# A nanobody at the tryptophan loop of the E9imm peptide

A tryptophan in a loop of the E9imm peptide, from Actinomycetes, is the landmark of the site studied here. Beside it sits a helical phenylalanine, and several aspartates lie elsewhere in the site. A nanobody against this surface was mutated step by step, each variant built on the best design so far and compared with it. Every complex was modelled, and every binding outcome is a prediction rather than a measurement.

Target sequence: MGAVEMTRAEAVALVQRIMEADYASDDEVDGWLDRLDRALACPSGYVSDLIFWPPERELSADEVVGQALAYRPIAL

Starting nanobody: EVQLVESGGGLVQAGGSLRLSCAASGSISRIYLMGWYRQAPGKQRVVVASINIRGTTKYSNSVKGRFTISRDNAKNTVYLQMNSLKPEDTAVYYCWLKTINMQQYWGQGTQVTVSS

Predicted complex (target, then binder):
């Protein structure tokens, strides 16, 4: 569970900025991806794969956040 | 300016092995995905194998169990170990990468020819 609070709209905007390469440095993007994983309760790297390596087709920023919020670990 | 240098292609008999290498040089943003595509004569370029920055891999069904992709992040280099080669593996193999700023880069291609 991440300690960072982020609304759905803020997450979508951040993903959109990543997709548009609207940032100053690679380290800034790394930080944003880490924040997104934590805020959306996803494993490390989960949101990154949705953005850069989608399984079937490119996703919109809204779709990335929606799929991340639907993440459910296998129960055990 | 970014340059991709491919090596390792050639002619080999069926059942043989080849190892492809591709190194990225120049001023490049952090590389998220690296991979290999191939194009046989008269066919579309298709993905063979991909690997993300954390080492997670995906393979096309036609090469699973025979090919192994790996990467060296410190050298910005991706490798493809091709074992148990078949005539249908004959193609031009292209190195490909995608950076975290959504830029994609392609190698010039290296010919792999597998004779029966």
């Amino acid at each position: 569970m991440g300690a960072v609070e982020m609304t759905r709209a803020e997450a979508v905007a951040l993903v959109q900025r990543i997709m548009e390469a609207d940032y100053a440095s690679d380290d800034e993007v790394d930080g944003w991806l880490d924040r997104l994983d934590r805020a959306l309760a996803c494993p490390s790297g989960y949101v990154s794969d949705l953005i850069f390596w989608p399984p079937e087709r490119e996703l919109s920023a809204d779709e990335v956040v929606g799929q991340a919020l639907a993440y459910r670990p296998i129960a055990l | 300016e970014v340059q991709l240098v491919e090596s390792g292609g050639g002619l080999v008999q069926a059942g043989g092995s080849l190892r492809l290498s591709c190194a990225a040089s120049g001023s490049i943003s952090r590389i998220y995905l690296m991979g290999w595509y191939r194009q046989a004569p008269g066919k579309q370029r298709v993905v063979v194998a991909s690997i993300n920055i954390r080492g997670t891999t995906k393979y096309s069904n036609s090469v699973k169990g025979r090919f192994t992709i790996s990467r060296d992040n410190a050298k910005n280099t991706v490798y493809l170990q091709m074992n148990s080669l078949k005539p249908e593996d004959t193609a031009v193999y292209y190195c490909w990468l995608k950076t975290i700023n959504m830029q994609q880069y392609w190698g010039q291609g290296t010919q792999v020819t597998v004779s029966s």

Numbering runs sequentially along each chain and follows no antibody scheme. All mutations are in the binder, whose binding loops are CDR1, CDR2 and CDR3.

## Around the target's Phe52 and Trp53

The first variant, Ile100Leu, changed a CDR3 residue that lay against the target's Asp26, Val29 and Phe52. The modelled interface was essentially unchanged, and isoleucine stayed. Leucine lost touch with Val29, while its backbone hydrogen-bonded to target Tyr23 and binder Ser29 gained a hydrogen bond to target Asp26. This spot apparently accepted either branching pattern.

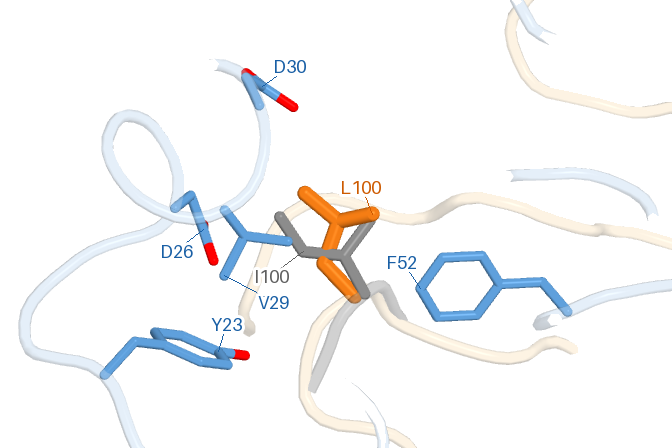
Ile100Leu is shown with the old side chain in gray, the new one in orange, and target residues including Tyr23, Asp26, Val29 and Phe52 in blue. These views use one predicted model apiece and draw its polar contacts as dashes; some don't hold up in repeat predictions, and the text doesn't count them.

Lys58Arg + Lys98Arg replaced a CDR2 lysine resting on target Trp53 and a CDR3 lysine hydrogen-bonded to the backbone of target Phe52. The modelled interface improved, and both mutations were carried forward. The old contacts survived. Arg58 added a hydrogen bond to the Trp53 backbone, Arg98 added packing against Phe52 and a salt bridge to target Glu58, and binder Ser50 gained a hydrogen bond to Trp53. Arginine's broad, flat tip can donate hydrogen bonds while lying against a neighbour, which may explain the gain, although neither mutation can be credited separately.

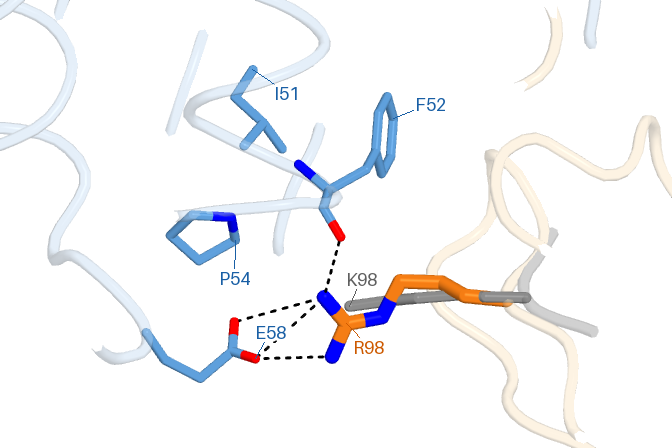
Lys98Arg is shown with target Ile51, Phe52, Pro54 and Glu58.

In CDR2, Arg54Ile replaced an arginine that touched target Gly45 and formed a salt bridge with target Asp49. The modelled interface deteriorated sharply, so arginine was kept. Isoleucine found no lasting contact with the target, probably because it had neither the reach nor the charge for this polar patch.

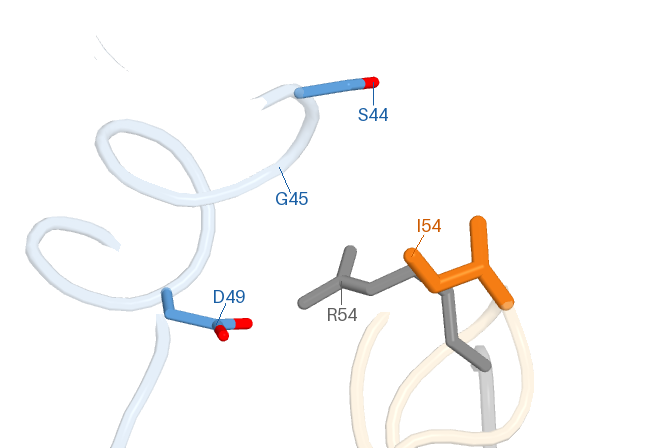
Arg54Ile is shown with target Ser44, Gly45 and Asp49.

Leu33Val shortened a CDR1 side chain that leaned on target Trp53. This improved the modelled interface, and valine joined the best design so far. It touched the same tryptophan, so the contacts do not explain the gain. One possibility is that a more compact hydrophobic group let the surrounding residues settle better.

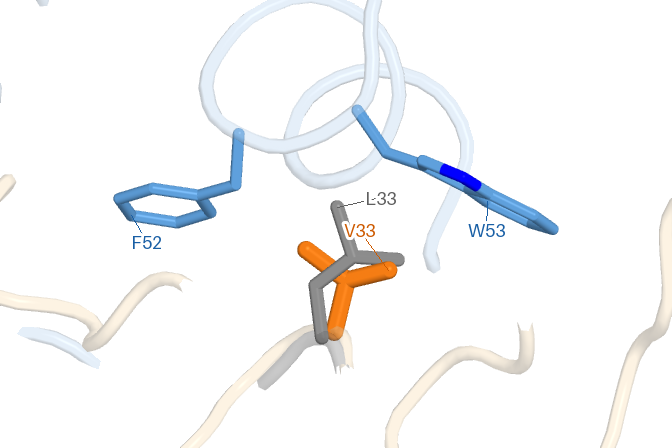
Leu33Val is shown beside target Phe52 and Trp53.

## CDR1 and CDR3 against the helices

Tyr32Trp enlarged a CDR1 ring that lay against the target's Ser48, Asp49 and Phe52 and hydrogen-bonded to the side chain and backbone of Asp49. The modelled interface held steady, and tyrosine remained. Tryptophan kept Ser48, Phe52 and the side-chain bond to Asp49. It also reached target Gly45, which binder Arg54 ceased to touch, so gains and losses may have cancelled.

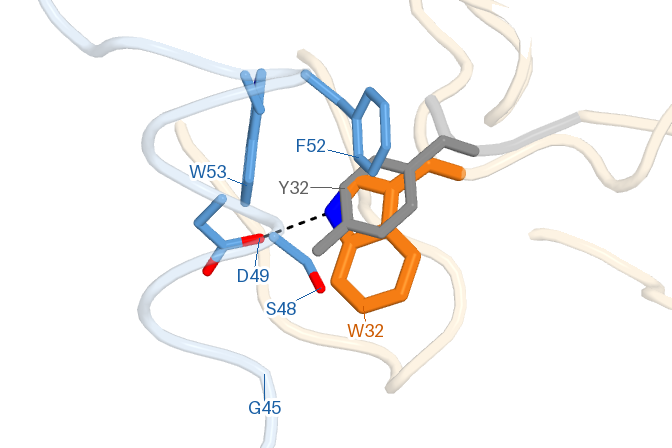
Tyr32Trp is shown among target Gly45, Ser48, Asp49, Phe52 and Trp53.

Met102Trp altered a CDR3 residue nestled against target Met19 and Phe52. The modelled interface deteriorated, and methionine was retained. Tryptophan nevertheless kept those partners, reached target Ile51 and hydrogen-bonded to the Met19 backbone, while binder Asn101 gained packing against target Tyr23. The contacts do not account for the loss, though a rigid ring may fit less comfortably than a flexible chain. Extra contacts alone need not make a better design.

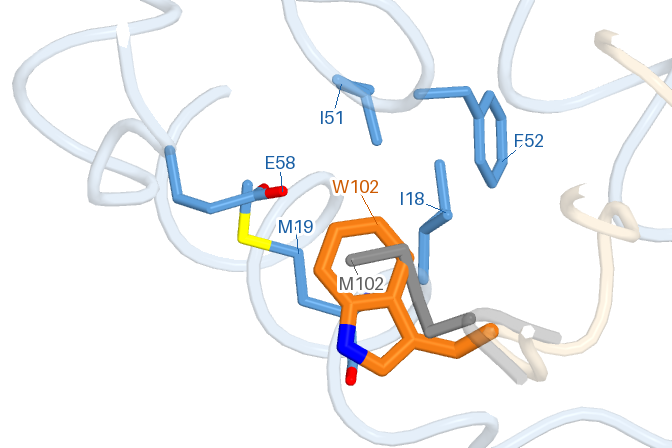
Met102Trp is shown with target Ile18, Met19, Ile51, Phe52 and Glu58.

Ile100Asp put a charge in place of the isoleucine that touched target Asp26, Val29 and Phe52 and, by this stage, bonded through its backbone to target Tyr23. There was no clear change in the modelled interface, and isoleucine again stayed. Aspartate kept Tyr23 and Phe52 but sat near the like charge of Asp26. Binder Arg30 moved a salt bridge from target Asp27 to Asp26 and lost its backbone bond to the latter. Binder Tyr32 gained a hydrogen bond to target Ser48, while binder Asn101 lost its bond to Tyr23. The arginine's shift may have offset the repulsion.

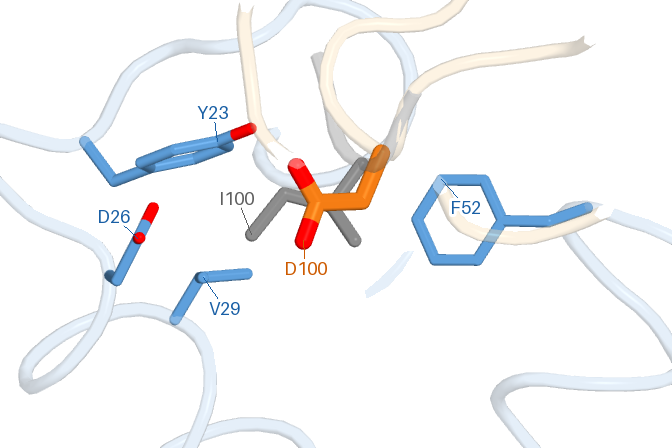
Ile100Asp is shown with target Tyr23, Asp26, Val29 and Phe52.

## The flank of CDR2

Thr56Asn exchanged one small polar residue for another at a position touching target Trp53. The modelled interface neither improved nor deteriorated, so threonine was kept. Asparagine met the same tryptophan, suggesting that this contact did not depend on threonine's exact shape.

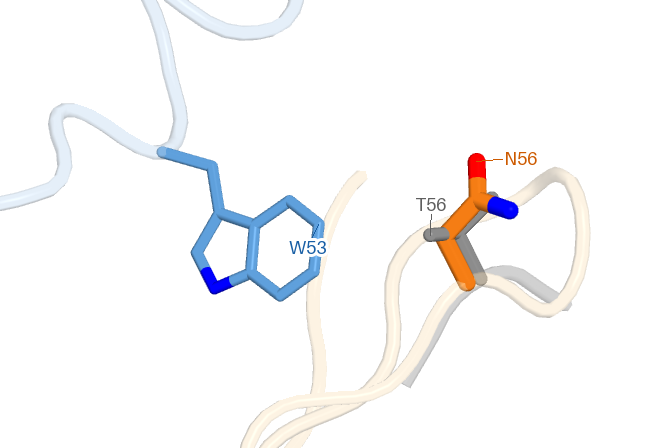
Thr56Asn is shown beside target Trp53.

Next door, Thr57Ala trimmed a residue that only grazed target Trp53. This left the modelled interface much as it was, and the mutation was set aside. Alanine was just as peripheral, so there was probably little to lose.

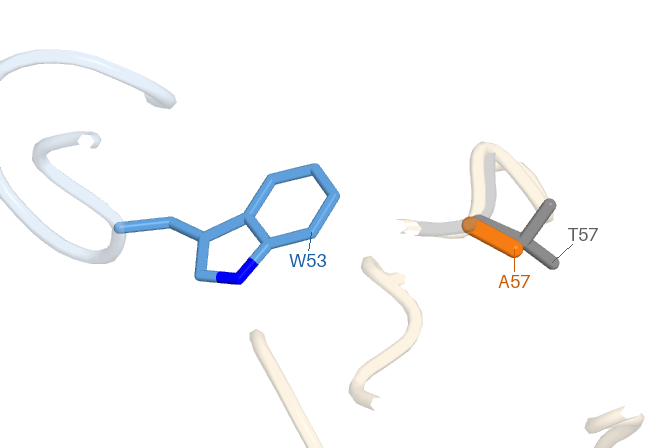
Thr57Ala is shown with target Trp53.

Thr57Phe placed a large ring at the same marginal position. Again the modelled interface stayed level, and threonine remained. Even phenylalanine hardly reached target Trp53, which, together with the alanine result, suggests that this side chain lay largely outside the interface.

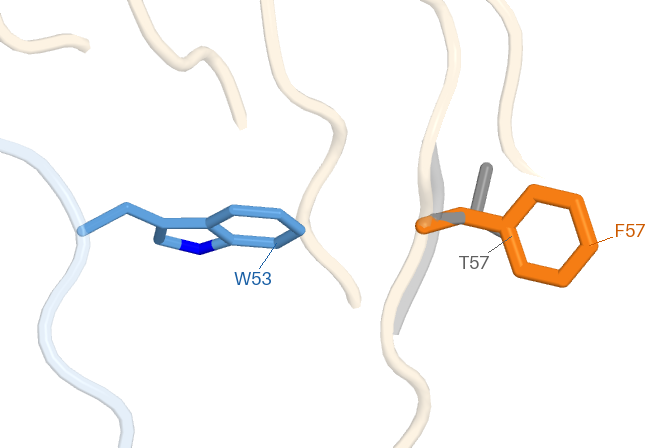
Thr57Phe is shown with target Trp53.

## The acidic helix and the aromatic pair

In CDR1, Arg30Lys changed a residue that formed salt bridges with target Asp27 and Asp30, lay against target Asp26 and hydrogen-bonded to it through the binder backbone. The modelled interface was about the same, and arginine stayed. Lysine preserved the backbone bond and the Asp30 bridge, suggesting that the other contacts were dispensable.

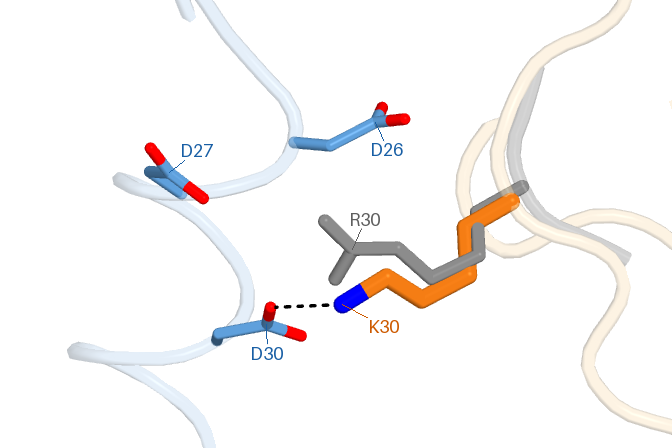
Arg30Lys is shown with target Asp26, Asp27 and Asp30.

Ser50Tyr replaced a small CDR2 residue that both touched target Trp53 and hydrogen-bonded to it. With this variant the modelled interface deteriorated, and serine was kept. Tyrosine still met the tryptophan but made no hydrogen bond, probably because its ring carried the hydroxyl too far out.

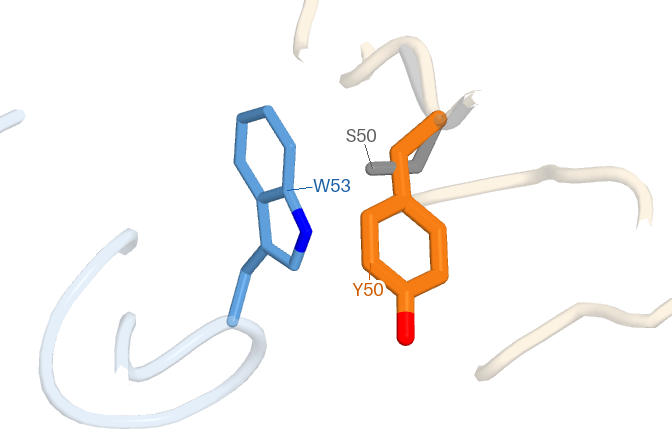
Ser50Tyr is shown beside target Trp53.

Tyr32Lys exchanged the ring that contacted target Ser48, Asp49 and Phe52 for a flexible, positively charged chain. The modelled interface improved, making this the best design so far. Lysine gave up Ser48 and Asp49, stayed against Phe52 and formed a salt bridge with target Asp30.

Nearby, binder Arg30 gained a hydrogen bond to the backbone of target Asp26, binder Val33 reached Phe52, and binder Met102 reached target Ile51. Binder Ile100 let go of target Tyr23 and Phe52. Lysine plausibly suited the position because its hydrocarbon stem could lie on the aromatic ring while its tip reached the acidic helix.

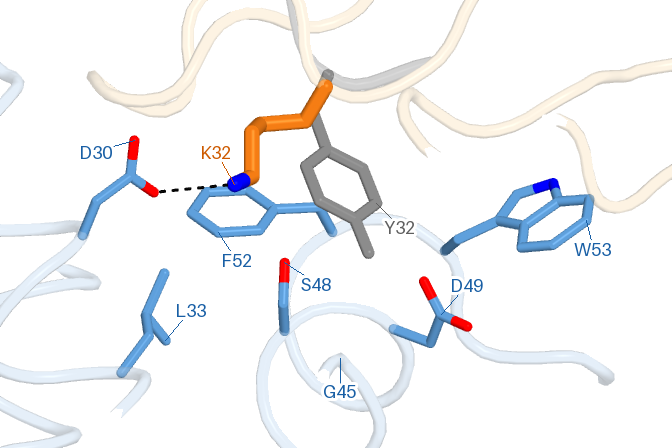
Tyr32Lys is shown among target residues including Asp30, Ser48, Asp49 and Phe52.

Lys32Ser then shortened the side chain that spanned target Phe52 and Asp30. A large deterioration of the modelled interface followed, and lysine was retained. Serine still touched Phe52, but the salt bridge disappeared, as did the recently gained contacts of binder Arg30 and Met102. It seemingly offered neither lysine's charge pairing nor the broad surface and Asp49 bonding of tyrosine and tryptophan.

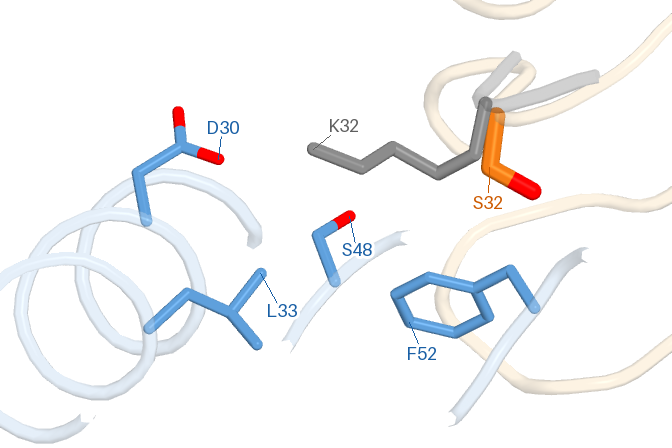
Lys32Ser is shown with target Asp30, Leu33, Ser48 and Phe52.

Val33Asn introduced an amide where valine rested against target Phe52 and Trp53. The modelled interface deteriorated severely, and valine stayed. The variant could not be placed reliably on the target, so its contacts are unknown. Asparagine is close in size to leucine and valine, which points to polarity beside the aromatic rings as the likely problem.

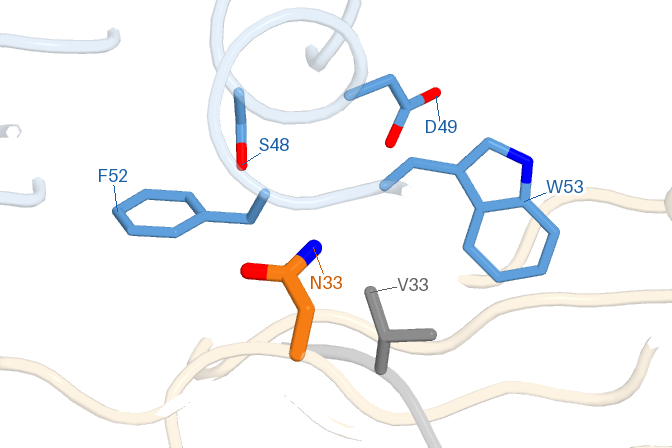
Val33Asn is shown with target Ser48, Asp49, Phe52 and Trp53.

Val33Asp + Lys98Arg's successor, Arg98Gly, changed that same valine together with the arginine that engaged target Phe52 and Glu58. Here too the modelled interface deteriorated greatly, and neither mutation was kept. No trustworthy arrangement of the complex emerged. A charge against the aromatic rings, the missing arginine contacts or a looser CDR3 could each have contributed, but this variant cannot separate them.

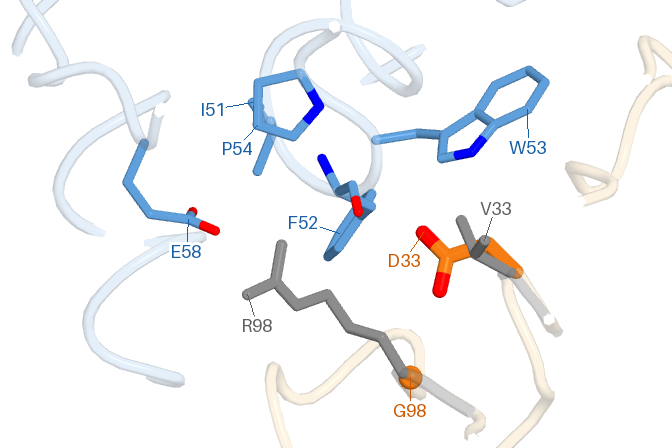
Val33Asp + Arg98Gly is laid onto the earlier design's pose, with target Ile51, Phe52, Trp53, Pro54 and Glu58.

Ser50Trp put a fused ring in place of the serine hydrogen-bonded to target Trp53. The modelled interface deteriorated markedly, leaving serine in place. The new ring touched target Trp53 and Pro54 without the hydrogen bond, and binder Arg58 lost its contact with target Pro55. Taken with the tyrosine result, this suggests a confined spot suited to a small polar residue.

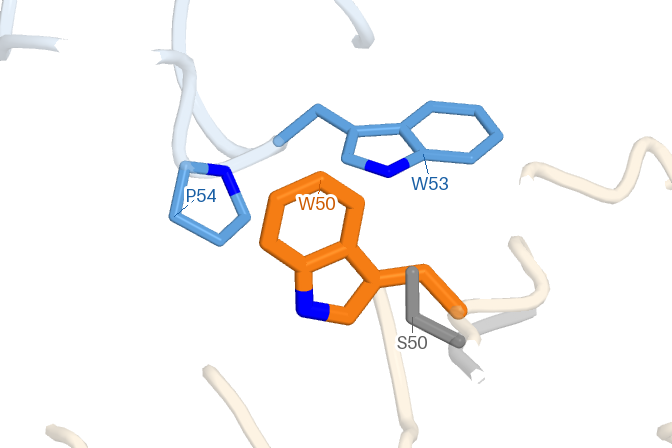
Ser50Trp is shown with target Trp53 and Pro54.

## The whole interface

The best design overall carried Tyr32Lys + Leu33Val + Lys58Arg + Lys98Arg. Its modelled interface was greatly improved over the start and was predicted with confidence.

Final nanobody: EVQLVESGGGLVQAGGSLRLSCAASGSISRIKVMGWYRQAPGKQRVVVASINIRGTTRYSNSVKGRFTISRDNAKNTVYLQMNSLKPEDTAVYYCWLRTINMQQYWGQGTQVTVSS

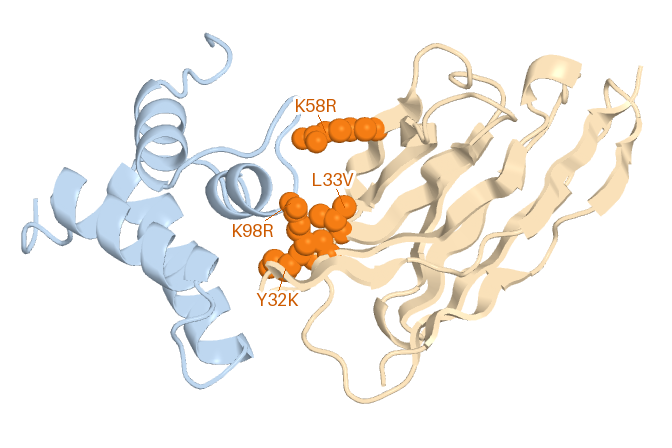
The final complex is shown with the target in pale blue, the binder in pale orange, and the side chains that differ from the start as orange spheres.

The predictions favor a binder that surrounds the target's Phe52 and Trp53 closely and offers positive charges to the acidic residues on either side. At the centre, they favor compact, hydrophobic valine at binder position 33, small, hydrogen-bonding serine at 50 and flexible methionine at 102. Arginines at 58 and 98, favored as a pair, bond to the backbone of the aromatic residues, and the one at 98 also reaches target Glu58.

Toward the acidic helix, the predictions favor lysine at binder position 32, linking target Phe52 and Asp30, and accept either arginine or lysine at 30. They strongly prefer arginine to isoleucine at 54, although that comparison was made while the arginine paired with target Asp49, and in the final model it touched only target Ser44. Binder positions 56, 57 and 100 tolerated the mutations tried.

The changes to avoid, as far as predicted binding goes, are large rings at binder positions 50 and 102, a polar residue at 33, and shorter, uncharged replacements for the long side chains at 32 and 54.